Client: My target is a MEDS domain-containing protein from a Dehalococcoidia bacterium: MVSAIRIQDRDLLSRLNSYLEGLDSYLREGIGWLIFNADRQRTARIVNFMVDILKGRQPPVGFTLMPWRDFAMNAYMLKIELAHQPRQAEGGDPKVAHEYRIATHVSLELYRQMVEQSLIIITGLVPHHPHEAVHLDEILDHRVQHRQATVIITPRMPDQLAADFEAIDPSKRLWQRIFSRLYETSLIAF

The starting design is a 65-residue minibinder: MDRRRLLRSALYDRGMILYDKYGLNDEEVFRIARRSRKRYTEKGFGDFDEELFDEVFEEVFDELR

In silico complex, binder last:
Amino acid sequence: MVSAIRIQDRDLLSRLNSYLEGLDSYLREGIGWLIFNADRQRTARIVNFMVDILKGRQPPVGFTLMPWRDFAMNAYMLKIELAHQPRQAEGGDPKVAHEYRIATHVSLELYRQMVEQSLIIITGLVPHHPHEAVHLDEILDHRVQHRQATVIITPRMPDQLAADFEAIDPSKRLWQRIFSRLYETSLIAF
Amino acid sequence: MDRRRLLRSALYDRGMILYDKYGLNDEEVFRIARRSRKRYTEKGFGDFDEELFDEVFEEVFDELR
């Protein structure tokens, strides 16, 4: 009984180890993962395993680890903070102008971490709002076209995740494109 | 908790309400959010002040809606 429960995790960890051993080749091709059926505890085990190996690599590999809720919020805020509106900066209080320069620098770094990083790990993906689908579609489009690897870990099974996206995307256009891209560029696990 | 992260969270939460409750489009939501961010930044330094932010956001919403 205990062995049966752990067999699924042993196979996944063995596959993750092989992926990480060949990481340079996978990153060159922009190959990541789509891992379904991962509750909070299983997600933590997967992330700890991957991050421990990534942090111990020589030479180091840059990666981003970001919970879905943070990813969704940051994607929205990039639209707010990186909009170029010179009128807002003109004639303003010097303290405000300084704060905007800092926020712009932070937002440019977030853009690099989410959109341009060679490897991102997004955990707990469950979409709740239509704009989350819009932002994921835009970022994933860029990442796939630039062969940047995306690892997605979700508590959902495929049909459940599809239902979540269909509920927030009435056209189904965004979900079909997102799923197609993930399936073309990801190793799949359950 | 980081003032900047709390401001971002508040702007996100209020933006989702504008979409859901008031049916605003992206241009309207972003305009309100950007003006609210600016005005709050002009009035508040230090730790994030949720009450001040809510007042600023309501002012801007009323002005720009």

How does it sit?

Consultant: Every structure and outcome here comes from prediction, and no binding has been measured. Binder helix 1 pairs R4 and R8 with the target's E99 and E81, lays L11 and Y12 against its M73, Y76 and M77, and reaches its H129 with M16, Y19 and D20. Helix 2 runs from the target's I80 to its V96 and Y100, and the following loop rests F45 on its K95. Each round's swaps are made on the parent, the best binder so far.

Client: In the model, do R8->T and F45->L together tighten or loosen the complex?

Consultant: They loosen the predicted complex. R8 forms a salt bridge with target E81 and a hydrogen bond to S107, whereas the short threonine only lies against M73 and M77. L45 still meets target K95. Losing arginine's reach and charge is the likelier cause, though the swaps aren't separated.

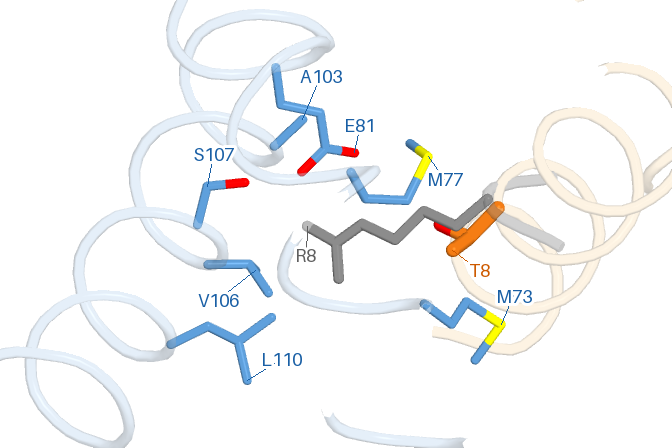
R8->T near target M73, M77, E81 and S107, with the old side chain gray, the new one orange and target residues blue. Dashes in these pictures mark polar contacts in a single prediction; a bond that most other predictions lack is treated as absent in the text.

Client: How does R37->K with K38->M compare with the parent?

Consultant: Its predicted affinity falls short. On helix 2, R37 lies against target E81 and Y100; lysine gains a salt bridge to E81 but leaves Y100, which M38 touches just as K38 does. Arginine's broad, flat tip may suit that spot better, but either swap could be responsible.

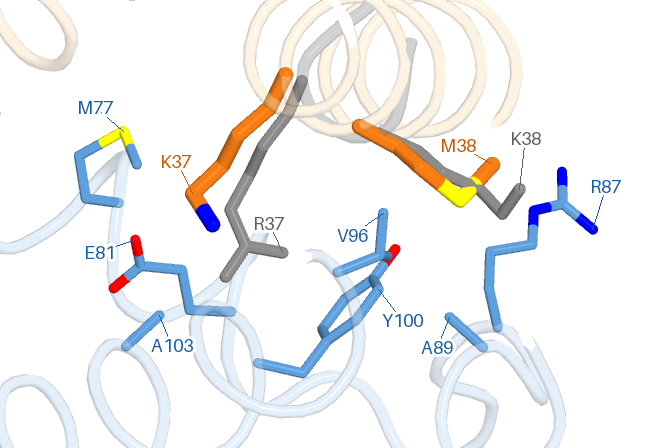
R37->K and K38->M near target E81 and Y100.

Client: Should M16->E count as a gain of binding?

Consultant: No, it is predicted to lose binding. Methionine nestles against target Y76 and H129. Glutamate keeps H129, gives up Y76 and brings a negative charge close to target E132, so repulsion and poorer packing probably both contribute.

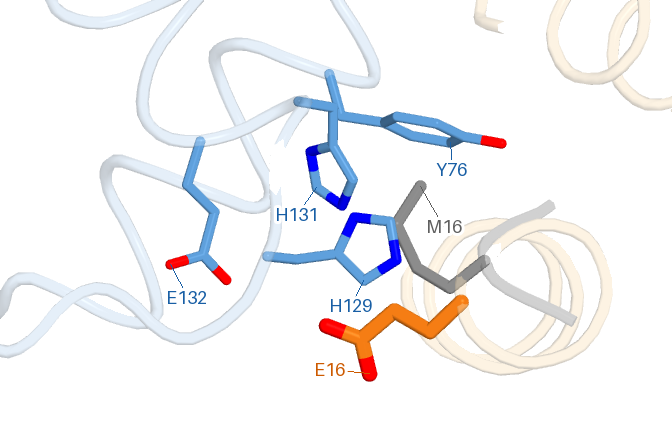
M16->E near target Y76, H129 and E132.

Client: True or false: R4->Q makes a weaker binder.

Consultant: True, in the prediction. R4 bridges to target E99 and leans on I102, while neutral glutamine only touches A103. The binder's R3 takes over the salt bridge, but apparently cannot replace everything R4 supplies.

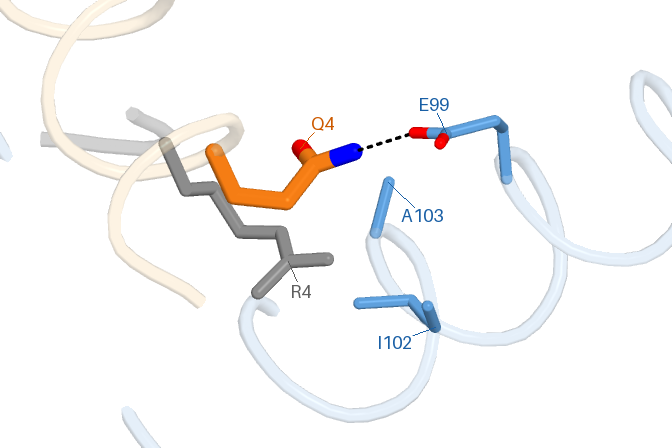
R4->Q near target E99, I102 and A103.

Client: Would M16->Q with F30->W be a stronger or weaker candidate?

Consultant: Weaker, the model suggests. Q16 trades target Y76 and H129 for a hydrogen bond to H131. On helix 2, the larger W30 keeps target K79 and I80 and reaches H135, but also leaves Y76. Uncovering that tyrosine may be the cost, though I can't assign it to one swap.

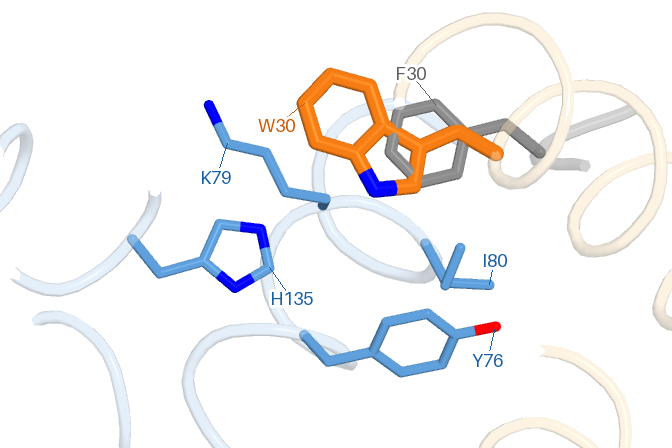
F30->W near target Y76, K79, I80 and H135.

Client: Does R34->K tighten or loosen the modelled complex?

Consultant: It tightens it greatly in the model, and this becomes the parent. R34 hydrogen-bonds to the backbone of target K79 and touches A83; lysine lies against I80 instead. Helix 1 adjusts too, bringing R8 onto target M73 and Y12 onto M77, while Y12 loses its hydrogen bond to E132. The benefit may come from this reseating more than from lysine itself.

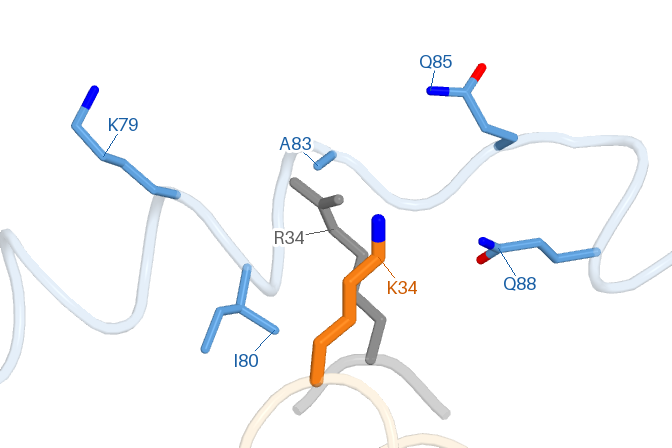
R34->K near target K79, I80 and A83.

Client: How does G44->A measure up to the new parent?

Consultant: It falls short in predicted affinity. G44, in the loop after helix 2, has no lasting contact with the target. Alanine adds a backbone hydrogen bond to target K95, but the binder's distant D26 loses its bonds to Y76 and H131. Glycine allows backbone angles that alanine resists, so the loop may need that freedom.

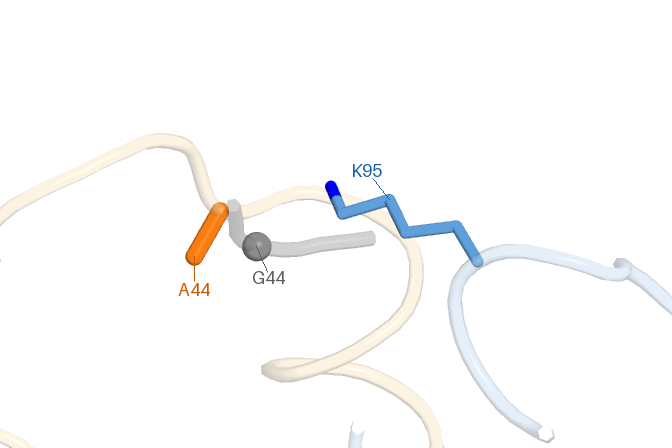
G44->A near target K95.

Client: Is D26->N with A33->L a gain-of-binding variant?

Consultant: Yes, it is predicted to gain binding, and both swaps carry forward. N26 gives up the aspartate's hydrogen bonds to target Y76 and H131. Where A33 hardly reaches target I80, leucine covers both I80 and Y76, and the binder's Y19 now hydrogen-bonds to Y76. Filling that hydrophobic gap is a plausible reason, but neither swap appears alone.

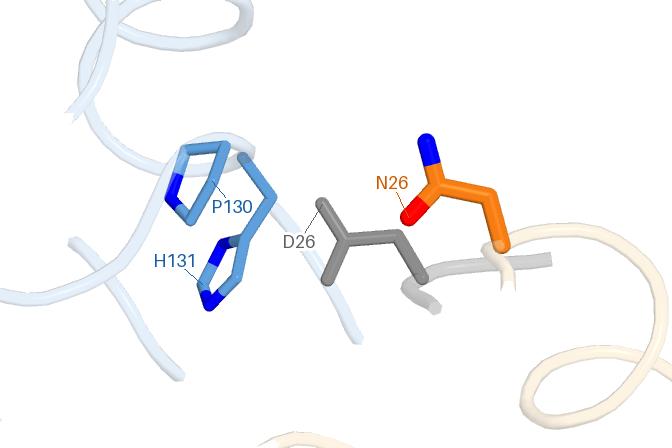
D26->N near target P130 and H131.

Client: True or false: K34->R, restoring the original residue, weakens binding.

Consultant: False; predicted binding barely shifts, and K34 stays. Arginine now rests on target I80 just as lysine does. The contacts don't settle why the earlier difference vanishes, but lysine's advantage seems to depend on the surrounding design.

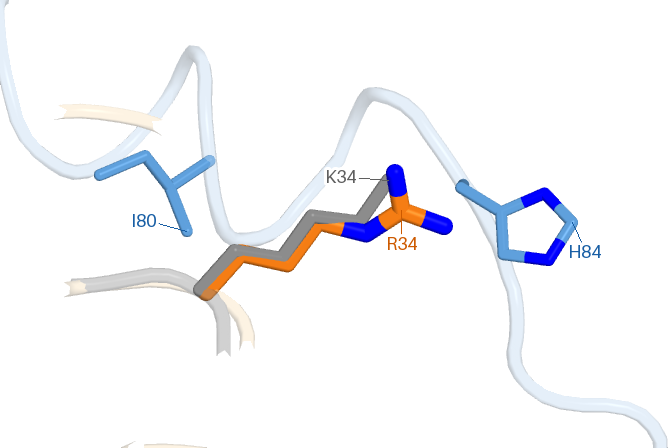
K34->R near target I80 and H84.

Client: Would G44->A on this parent be a stronger or weaker candidate?

Consultant: Much weaker, by the prediction. Neither residue holds a steady target contact here, yet the neighbouring F45 loses target V96 and Y19 slips off Y76. That again suggests an indirect effect through the loop's shape, though the contacts don't explain its size.

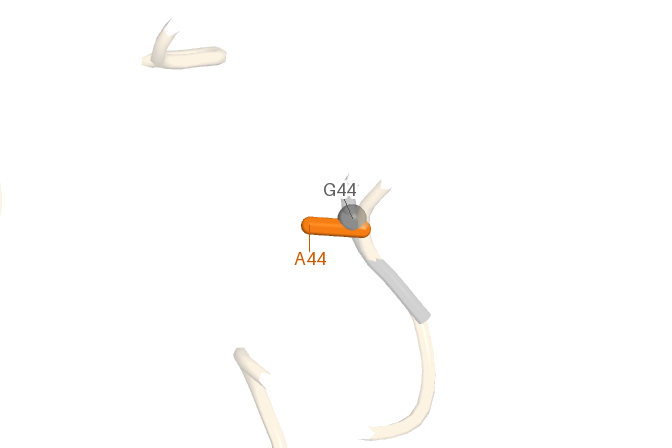
G44->A, with no target residue close enough to be drawn.

Client: Does M16->F tighten or loosen the complex?

Consultant: It loosens the computed complex. In this parent M16 touches target H129 and H131, and phenylalanine keeps only H129. The binder's Y19 also stops packing on Y76, and D20 loses its hydrogen bond to H129. A rigid ring probably fits this spot less well than flexible methionine.

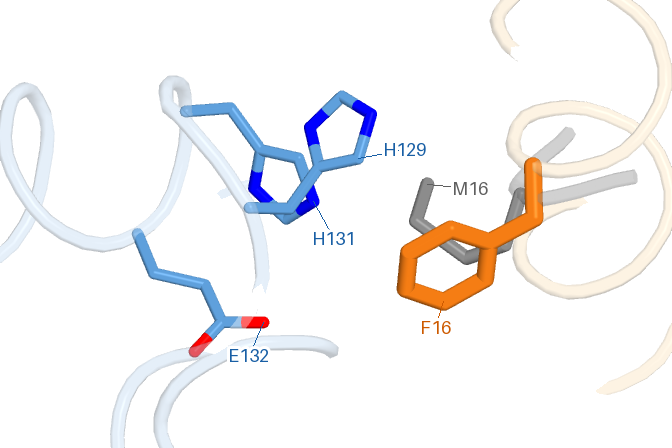
M16->F near target H129, H131 and E132.

Client: How does Y12->D with E42->R compare with the parent?

Consultant: It falls far short in predicted affinity, and the model cannot place it reliably, so there are no new contacts to read. Y12 spans target M73, Y76 and M77 and hydrogen-bonds to H131, while E42 only grazes V96. A small charged group on that hydrophobic patch looks costly, but the charge reversal at 42 may matter too.

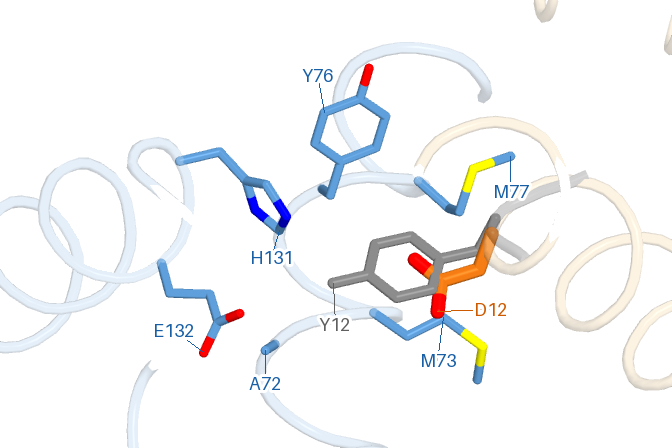
Y12->D, laid onto the parent's pose, near target M73, Y76, M77 and H131.

Client: Should M16->K with T41->S count as a gain?

Consultant: No, the predicted loss is large, and the binder's placement is again uncertain. Lysine puts a charge where M16 meets target H129 and H131, and serine removes a methyl group where T41 meets target E99 and Y100. Either or both could unsettle the interface.

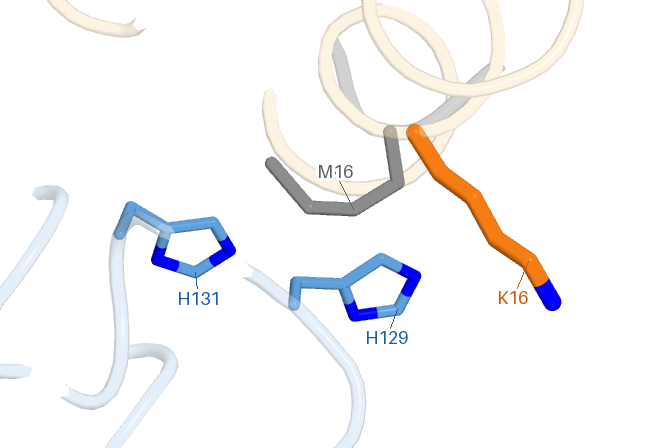
M16->K near target H129 and H131.

Client: True or false: L33->N with K34->M makes a weaker binder.

Consultant: True, it is modelled as weaker. M34 touches target I80 as lysine does. N33 keeps I80 but replaces leucine's packing on Y76 with a hydrogen bond, and the binder's Y19 loses hold of Y76. I suspect the polar residue at 33, without being able to isolate it.

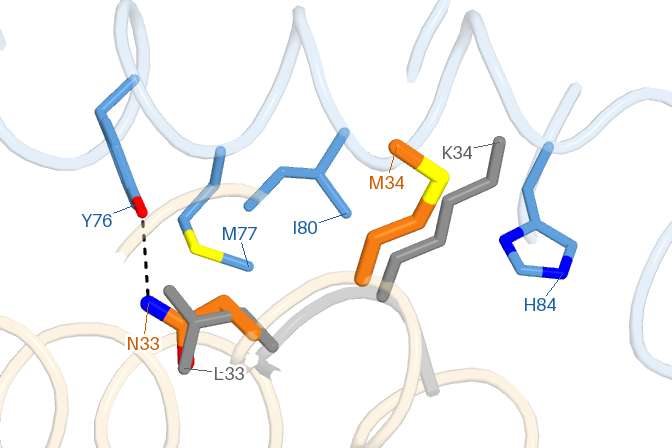
L33->N and K34->M near target Y76 and I80.

Client: Would E42->L be a stronger or weaker candidate?

Consultant: Far weaker, the model indicates. E42, late in helix 2, only brushes target V96, and leucine finds no stable partner. The binder's T41 loses target E99, and Y19 stops packing on Y76. Glutamate may help position the end of the helix, but its own contact doesn't account for so large a drop.

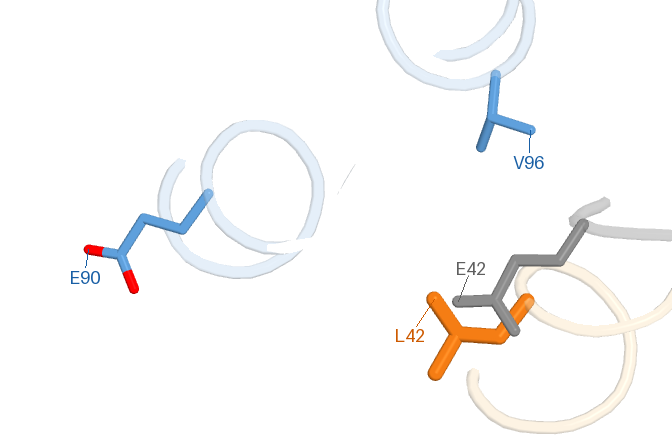
E42->L near target E90 and V96.

Client: Does K34->W tighten or loosen the complex?

Consultant: Neither; predicted binding is about the same, so K34 remains. Tryptophan keeps lysine's contact with target I80 and adds H84, to no evident benefit. In this parent, the position seems to accept quite different side chains that reach I80.

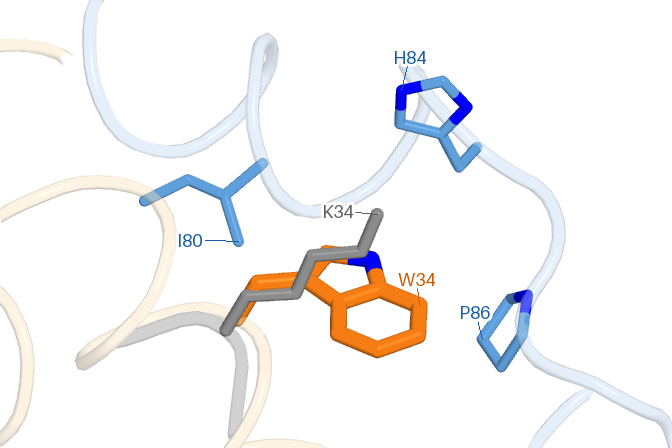
K34->W near target I80, H84 and P86.

Client: How does F30->H compare with the parent?

Consultant: It outperforms the parent in predicted affinity and replaces it. F30 lies against target K79 and I80, whereas histidine sits on Y76 and I80. The smaller, more polar ring may fit better beside the tyrosine. That seems to outweigh L33 leaving target I80, D20 losing its bond to H129 and F45 leaving V96.

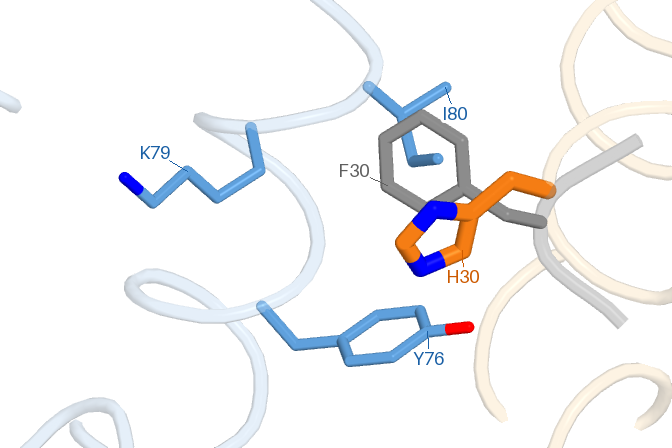
F30->H near target Y76, K79 and I80.

Client: Which design is best overall?

Consultant: The one carrying D26->N, F30->H, A33->L and R34->K. It is predicted to bind far better than the start, with a confidently modelled interface.

Its sequence is: MDRRRLLRSALYDRGMILYDKYGLNNEEVHRILKRSRKRYTEKGFGDFDEELFDEVFEEVFDELR

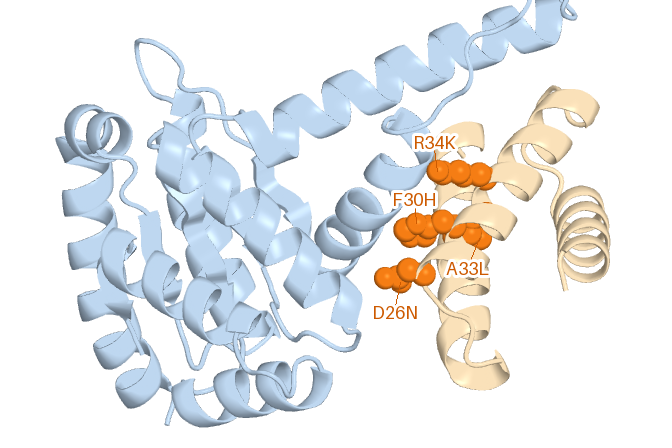
The final complex, with the target pale blue, the binder pale orange and the side chains that differ from the start as orange spheres.

Client: So what does this target want from a binder?

Consultant: The predictions favor close coverage of the target's M73, Y76, M77 and I80. Binder helix 1 supplies L11, aromatic Y12, flexible nonpolar M16 and Y19, with Y12 and M16 also reaching the target's histidine loop region. Helix 2 contributes a compact ring, H30, and a hydrophobic L33, which is supported only alongside N26. Position 34 reaches target I80 and, with N26 and L33 present, accepts lysine, arginine or tryptophan.

They also favor long, positive side chains facing the target's E99 and E81: R4 most directly, and R8 and R37 on the evidence of paired swaps. Keep T41 against target E99 and Y100, and keep E42 and G44, which seem to matter more than their sparse contacts suggest.

Avoid an acid or a bulky ring at binder position 16, leucine at 42, alanine at 44 and, less certainly, aspartate at 12. Be wary of trading packing on target Y76 for a hydrogen bond, since an added polar contact often comes with weaker predicted binding here.